# Tuning a minibinder against a bacterial YceI-like protein

The target is a bacterial lipid/polyisoprenoid-binding YceI-like domain-containing protein.

Target sequence: MKIKKLFIVLLGIGGTLLYSCKNEKSSFEPVENSAKVEWTAYKTTEKLPVKGTFESVDLINLSEGKSIEDFLNNAKFSIRALELSTGDPSRDEKIKNSFFGLMNEAGKISGKFIFENHQWTIKLRMNGVSVNNIPAEIQFKDNLLSVKSSIDLKDFKALKALEVLNSVCFDLHKGVDGISKVWENVDIHASVKLKETKK

Starting binder sequence: MRERREDIREALRLFAKPASKGDREALAEFILELLKFVRSSKITEEEVERALRNSPGLSPEQLKKALNVVKDLFSAD

Backbone model:
Amino acid sequence: MKIKKLFIVLLGIGGTLLYSCKNEKSSFEPVENSAKVEWTAYKTTEKLPVKGTFESVDLINLSEGKSIEDFLNNAKFSIRALELSTGDPSRDEKIKNSFFGLMNEAGKISGKFIFENHQWTIKLRMNGVSVNNIPAEIQFKDNLLSVKSSIDLKDFKALKALEVLNSVCFDLHKGVDGISKVWENVDIHASVKLKETKK
Amino acid sequence: MRERREDIREALRLFAKPASKGDREALAEFILELLKFVRSSKITEEEVERALRNSPGLSPEQLKKALNVVKDLFSAD
């Protein structure tokens, strides 16, 4: 009798929660210090990967809703790119000074998520240049938002700054053929944990 | 063949135009041309920094940024 009553209550609560989740709006906000933005750049003619992270990421303007499309559409983010890490302080210094430090808006990166025509895109601003319609893959599971995308630094008029970085890192960007190269394409993999805000 | 100091002064005079205010690439262009010159010469970090501090074409903020890039160029990796 006690076990059956507990199961009935649990099943009723579970059933009600599932039904209520389908019909109730939720609100989410980022968990502090949970955001991770990993970027992958490429060096040498062999296209060797170099990975780094941005340490300061803010996500705001999440809407109420029933789905990730409701929560994230028109949500905004900002990144302080001068707060980066590659695991090598000397490399970090060179990227800060000889790339982001030479940009307009001093390494501030901002953007917005757009859901339109059943597709996710990002509007991204870097170096004082706004680029629309950047494709993004977005997943939201177990309150973890995951984002994958790619950018071309040429679109942000950042190739001169990239060339300065390559000049400062000239020997580090040489492959076995002796050619120093850095690529303008950057791959992005970001995540943030969201917590539900209840009324 | 000119002395290294004359080469530094010549390069900096050629690029002494003020980096355009509000031009997102002007400082990067200035620094890039300076670094190209530095690589083709045997100038020292001190010589480059002295020439930059005497350049009439850089704002204090631009000078600080240029000095940081030069420091990184000459740092051991």

All structures and binding effects here are computational predictions, with no experimental measurement behind them.

## Round 1: I31V

The model suggests that I31V leaves affinity for the target about where it was. In the binder's second helix, Ile31 rests against the target's Leu102 and Val164. Valine is one carbon smaller but reaches both, so the extra carbon seems dispensable. The starting design remains the baseline.

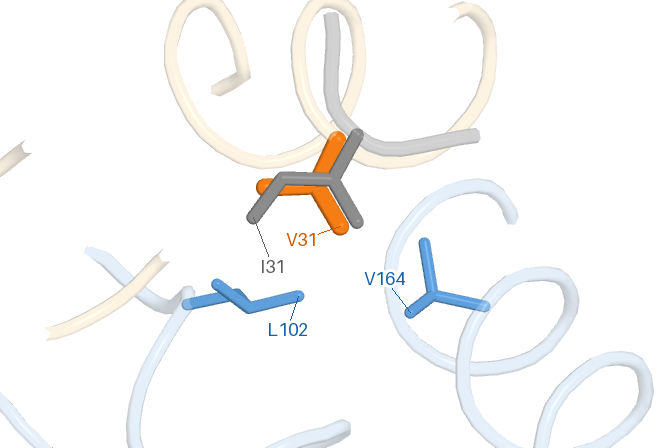
I31V beside target Leu102 and Val164, with the old side chain gray, the new one orange and target residues blue. In every panel, a dashed line is a polar contact in that particular model; some don't hold up in repeat predictions, and the text doesn't count them.

## Round 2: E25D

The E25D variant is predicted to bind more strongly. Glu25, in the second helix, lies against the target's Lys157 and Lys160, while the shorter aspartate meets only Lys160. Binder Arg24 also loses contact with target Asn104 and its hydrogen bond to the Gly128 backbone. An acid still suits these lysines, but the contacts do not explain the gain. E25D enters the baseline.

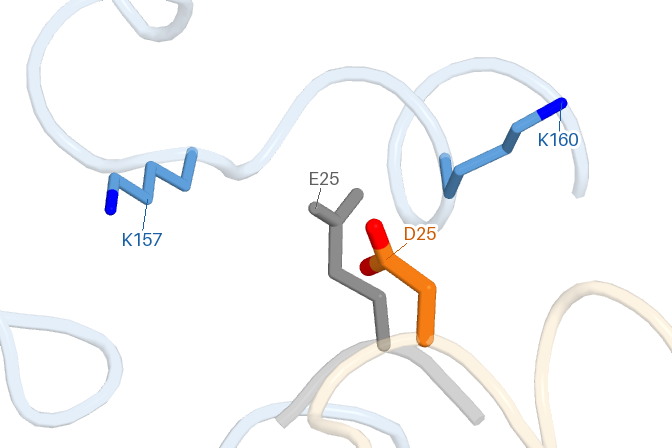
E25D with target Lys157 and Lys160.

## Round 3: L32E

The prediction flags L32E for a possible affinity loss. Leu32, in the second helix, covers the target's Glu163 and Val164. Glutamate gains a hydrogen bond to target Ser167, but leaves Val164 and brings a negative charge close to Glu163. Repulsion and lost hydrophobic contact likely outweigh the new bond. Leu32 stays.

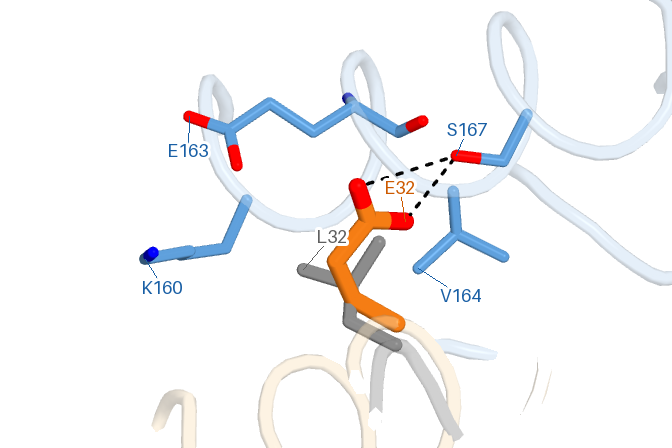
L32E with target Lys160, Glu163, Val164 and Ser167.

## Round 4: V69A and D72L

With V69A and D72L introduced, the binder's predicted affinity falls sharply. Both sit in the fourth helix. Val69 leans on the target's Ser98, which alanine only grazes. Leu72 keeps Asp72's contact with target Lys94 and adds Glu93, but cannot form the hydrogen bond to Asn97. Either loss could be responsible, and neither substitution is kept.

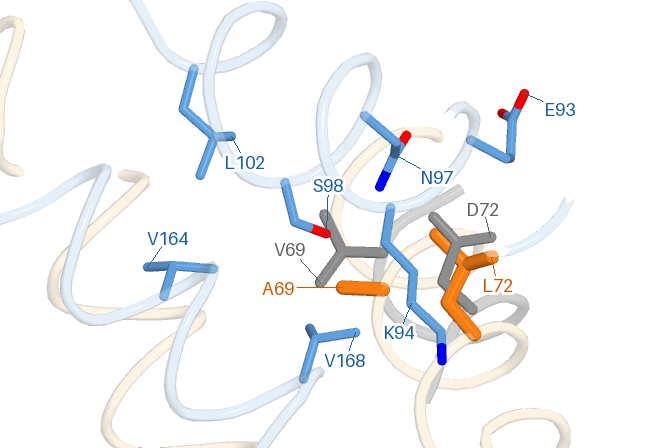
V69A and D72L near target Glu93, Lys94, Asn97 and Ser98.

## Round 5: A28S and L32K

Pairing A28S with L32K is expected to leave the binder holding the target far less tightly. In the baseline, Ala28 meets the target's Lys160, and Leu32, a helical turn away, meets Glu163 and Val164. The variant cannot be placed reliably, so its contacts are unknown. Making this face more polar may be the problem, though the two effects cannot be separated. Both are dropped.

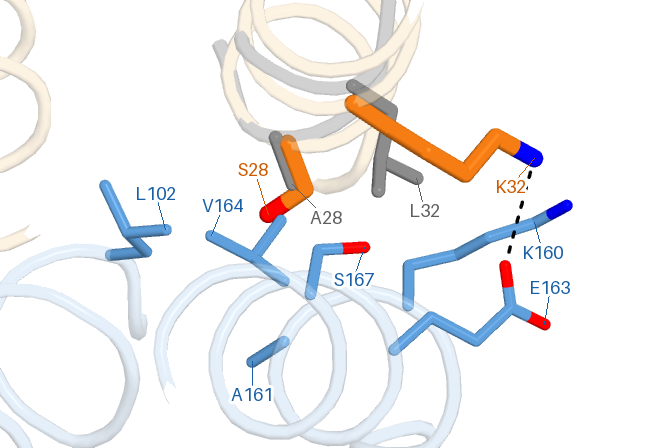
A28S and L32K near target Lys160, Glu163 and Val164.

## Round 6: A28K

The model suggests that A28K leaves affinity lower than before. Lysine keeps alanine's contact with the target's Lys160, reaches Ala161 and Leu102, and hydrogen-bonds to the Leu102 backbone. However, binder Arg24 loses its hydrogen bond to the target's Asn127 backbone and its contact with Lys157. The long side chain may disturb how its neighbors settle. Ala28 stays.

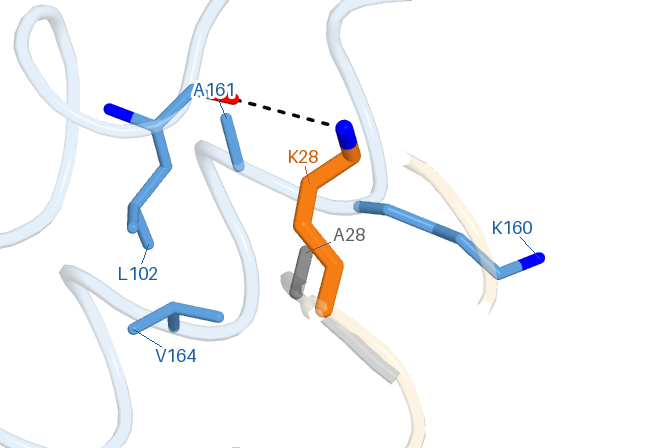
A28K with target Leu102, Lys160, Ala161 and Val164.

## Round 7: D25T and N68D

The variant with D25T and N68D is predicted to bind much less strongly. Threonine gives up Asp25's contact with the target's Lys160 and merely brushes Asn104. In the fourth helix, Asp68 touches target Asn97 just as Asn68 does. Binder Arg24 again leaves target Asn127 and Lys157. Removing the acid beside Lys160 is a plausible cause, but the new charge at 68 may contribute. The baseline is unchanged.

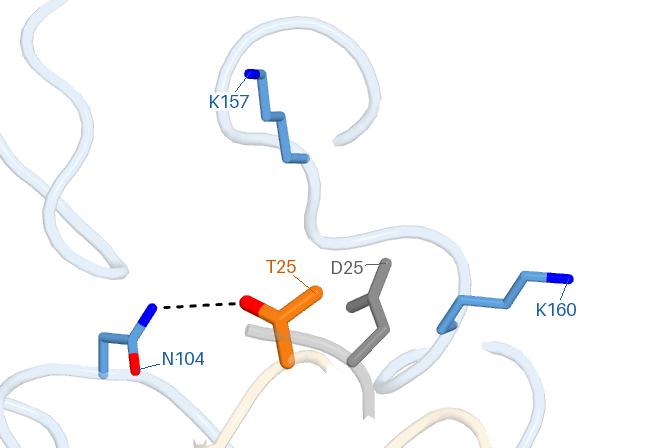
D25T with target Asn104, Lys157 and Lys160.

## Round 8: R39I and K65T

The prediction flags R39I with K65T for a possible large affinity loss. Arg39 in the second helix and Lys65 in the fourth hydrogen-bond to the target backbone, at Ser167 and Gly101 respectively. Ile39 makes no lasting contact, and Thr65 only skims Gly101 and Leu102. Long, flexible hydrogen-bond donors seem suited to reaching these sites, although the cost of each substitution is unknown. Neither is kept.

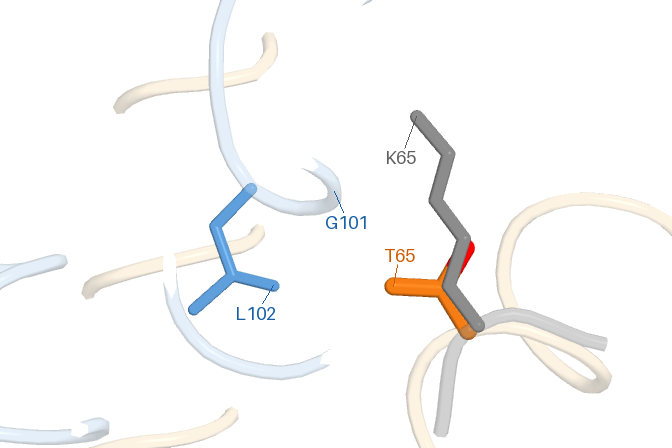
K65T with target Gly101 and Leu102.

## Round 9: L27M and E29D

With L27M and E29D introduced, predicted affinity holds roughly steady. Both lie in the second helix. Methionine weakens Leu27's contact with the target's Leu102, while Asp29 keeps Glu29's contact with target Lys160 and adds a salt bridge to it. The effects may cancel, or both may be small. The baseline stands.

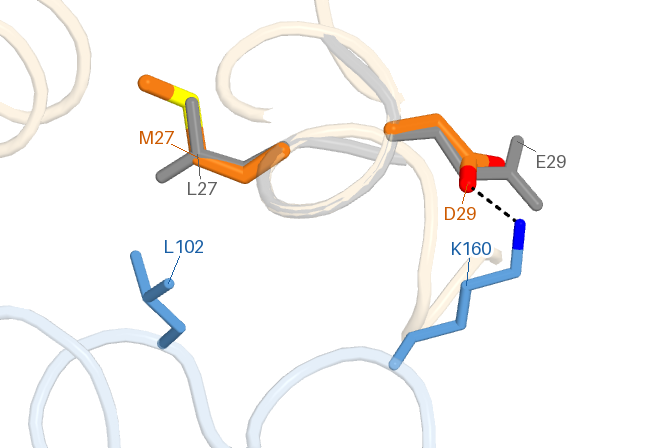
L27M and E29D with target Leu102 and Lys160.

## Round 10: K65L

K65L is expected to leave the binder gripping the target less tightly. Leucine cannot replace Lys65's hydrogen bond to the target's Gly101 backbone and hardly reaches Gly101 or Leu102. Binder Arg24 bonds to Gly101 instead, abandoning target Asn127 and Lys157, as it also does in round 8. This lone substitution supports the value of a long donor at 65. Lys65 stays.

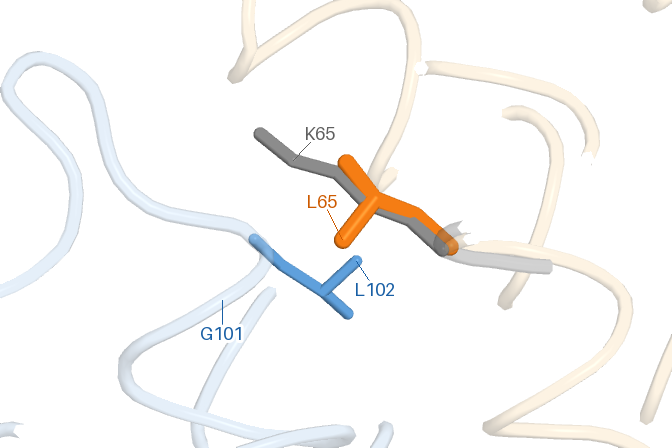
K65L with target Gly101 and Leu102.

## Round 11: L35Q and K65L

The model suggests that L35Q with K65L leaves affinity far lower than before. In the baseline, Leu35 in the second helix lightly touches the target's Val164, Ser167 and Val168, while Lys65 bonds to Gly101. No dependable binding arrangement emerges for the variant. The drop exceeds that for K65L alone, hinting that Leu35 matters, perhaps by supporting the binder's fold. Both are discarded.

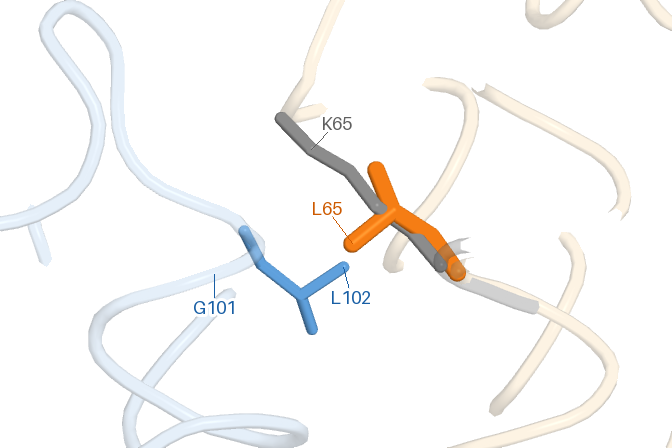
K65L near target Gly101 and Leu102.

## Round 12: R24Q and N68T

The variant with R24Q and N68T is predicted to bind less strongly. From the loop before the second helix, Arg24 reaches the target's Asn127 and Lys157. Glutamine avoids the like charge of Lys157, but moves to Met103 and Asn104 and hydrogen-bonds to the Leu102 backbone. Binder Asp25, Leu27 and Ala28 also lose contacts. Thr68 retains contact with target Asn97, so R24Q is the likelier cause, though it is not tested alone. Neither is adopted.

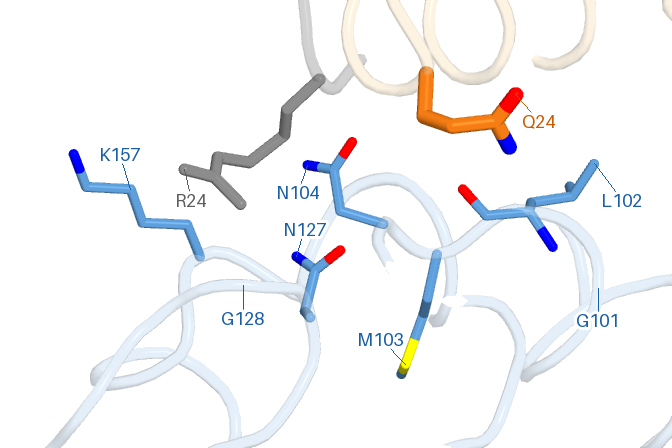
R24Q with target Leu102, Met103, Asn104, Asn127 and Lys157.

## Round 13: L73Y and D77Q

The prediction flags L73Y with D77Q for a possible affinity gain. Leu73, in the fourth helix, only grazes the target's Ser167 and Val168, whereas tyrosine sits firmly against Val168. At the binder's C-terminus, glutamine gives up Asp77's salt bridge to target Lys94, hydrogen bond to Ser90 and contact with Leu172, and just brushes Val168 and Asp171. The aromatic ring may fill space well enough to compensate, but neither substitution can be credited individually. Both join E25D in the baseline.

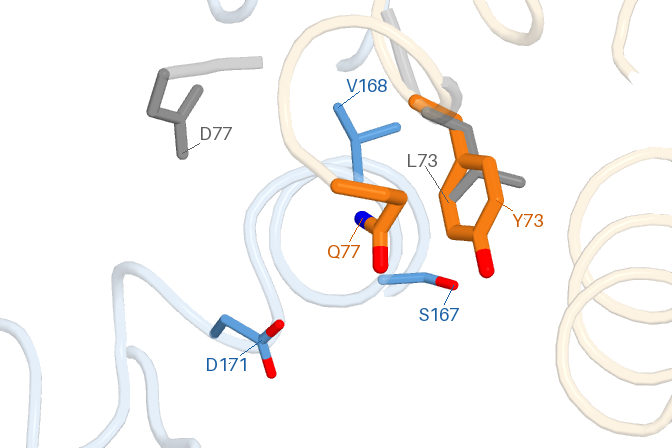
L73Y and D77Q with target Ser167, Val168 and Asp171, the old binder overlaid on the new pose.

## Round 14: A28K and D72L

With A28K and D72L introduced, predicted affinity falls. Lys28 again extends beyond the target's Lys160 and bonds to the Leu102 backbone, while binder Arg24 leaves target Asn127 and Lys157. Leu72 removes Asp72's like-charge pairing with target Glu93, but also its hydrogen bond to Asn97. Since A28K is unfavorable alone in round 6, D72L's share is unclear. Neither is kept.

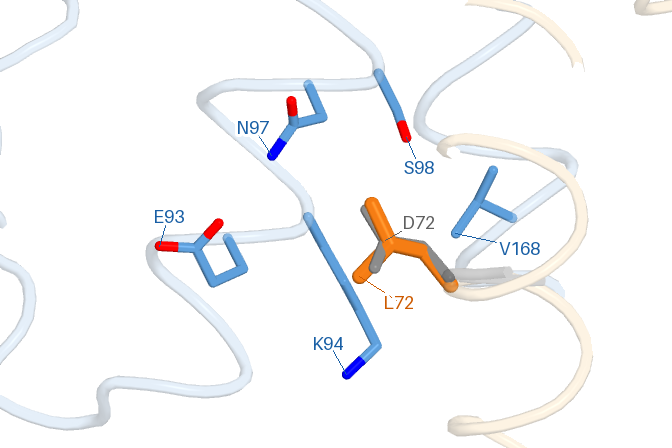
D72L with target Glu93, Lys94 and Asn97.

## Round 15: A28K

A28K alone is expected to leave the updated baseline binding the target less tightly. Lysine once more adds the target's Leu102 and Ala161 to alanine's contact with Lys160. Meanwhile, binder Arg24 loses target Asn127 and Lys157, and binder Leu27 loses Leu102. As in round 6, local gains appear to come at the neighbors' expense. Ala28 stays.

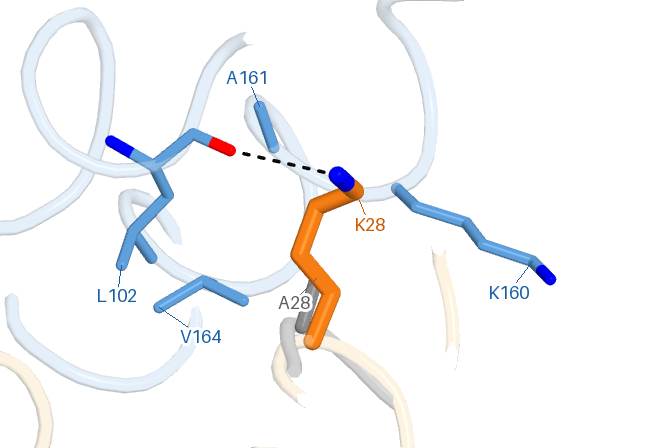
A28K with target Leu102, Lys160, Ala161 and Val164.

## The resulting design

The best design overall comes from round 13 and carries E25D, L73Y and D77Q. It is predicted to bind more strongly than the starting design, with a confidently modelled interface.

Final binder sequence: MRERREDIREALRLFAKPASKGDRDALAEFILELLKFVRSSKITEEEVERALRNSPGLSPEQLKKALNVVKDYFSAQ

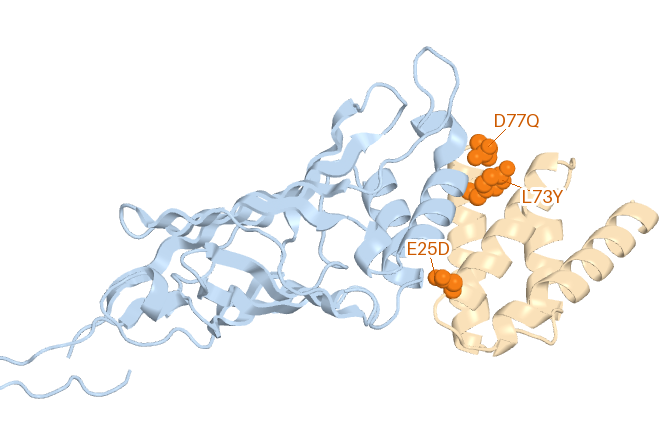
The final complex, with the target pale blue, the binder pale orange and side chains that differ from the start as orange spheres.

## What this target wants from a binder

The predictions favor a hydrophobic face against the target's Leu102 and Val164, formed by binder Leu27, isoleucine or valine at 31, and Leu32. Nearby, they favor small Ala28, nonpolar Leu35, and acids at 25 and 29 facing target Lys160, with aspartate preferred at 25.

Around this face, they favor long hydrogen-bond donors reaching the target backbone: binder Arg24 to Asn127, Arg39 to Ser167 and Lys65 to Gly101. The evidence is most direct for Lys65. In the fourth helix, the favored design sets Asn68 and Asp72 against target Asn97, Val69 against Ser98, and Tyr73 against Val168. Tyr73 is tested only alongside Gln77, and that pair does without the terminal salt bridge.

The predictions argue against lysine at 28, a charge at 32 and leucine at 65. Paired substitutions also caution against removing the acid at 25, shrinking Val69 or making Leu35 polar. Finally, they favor judging each substitution across the whole interface, since new local contacts often accompany losses elsewhere.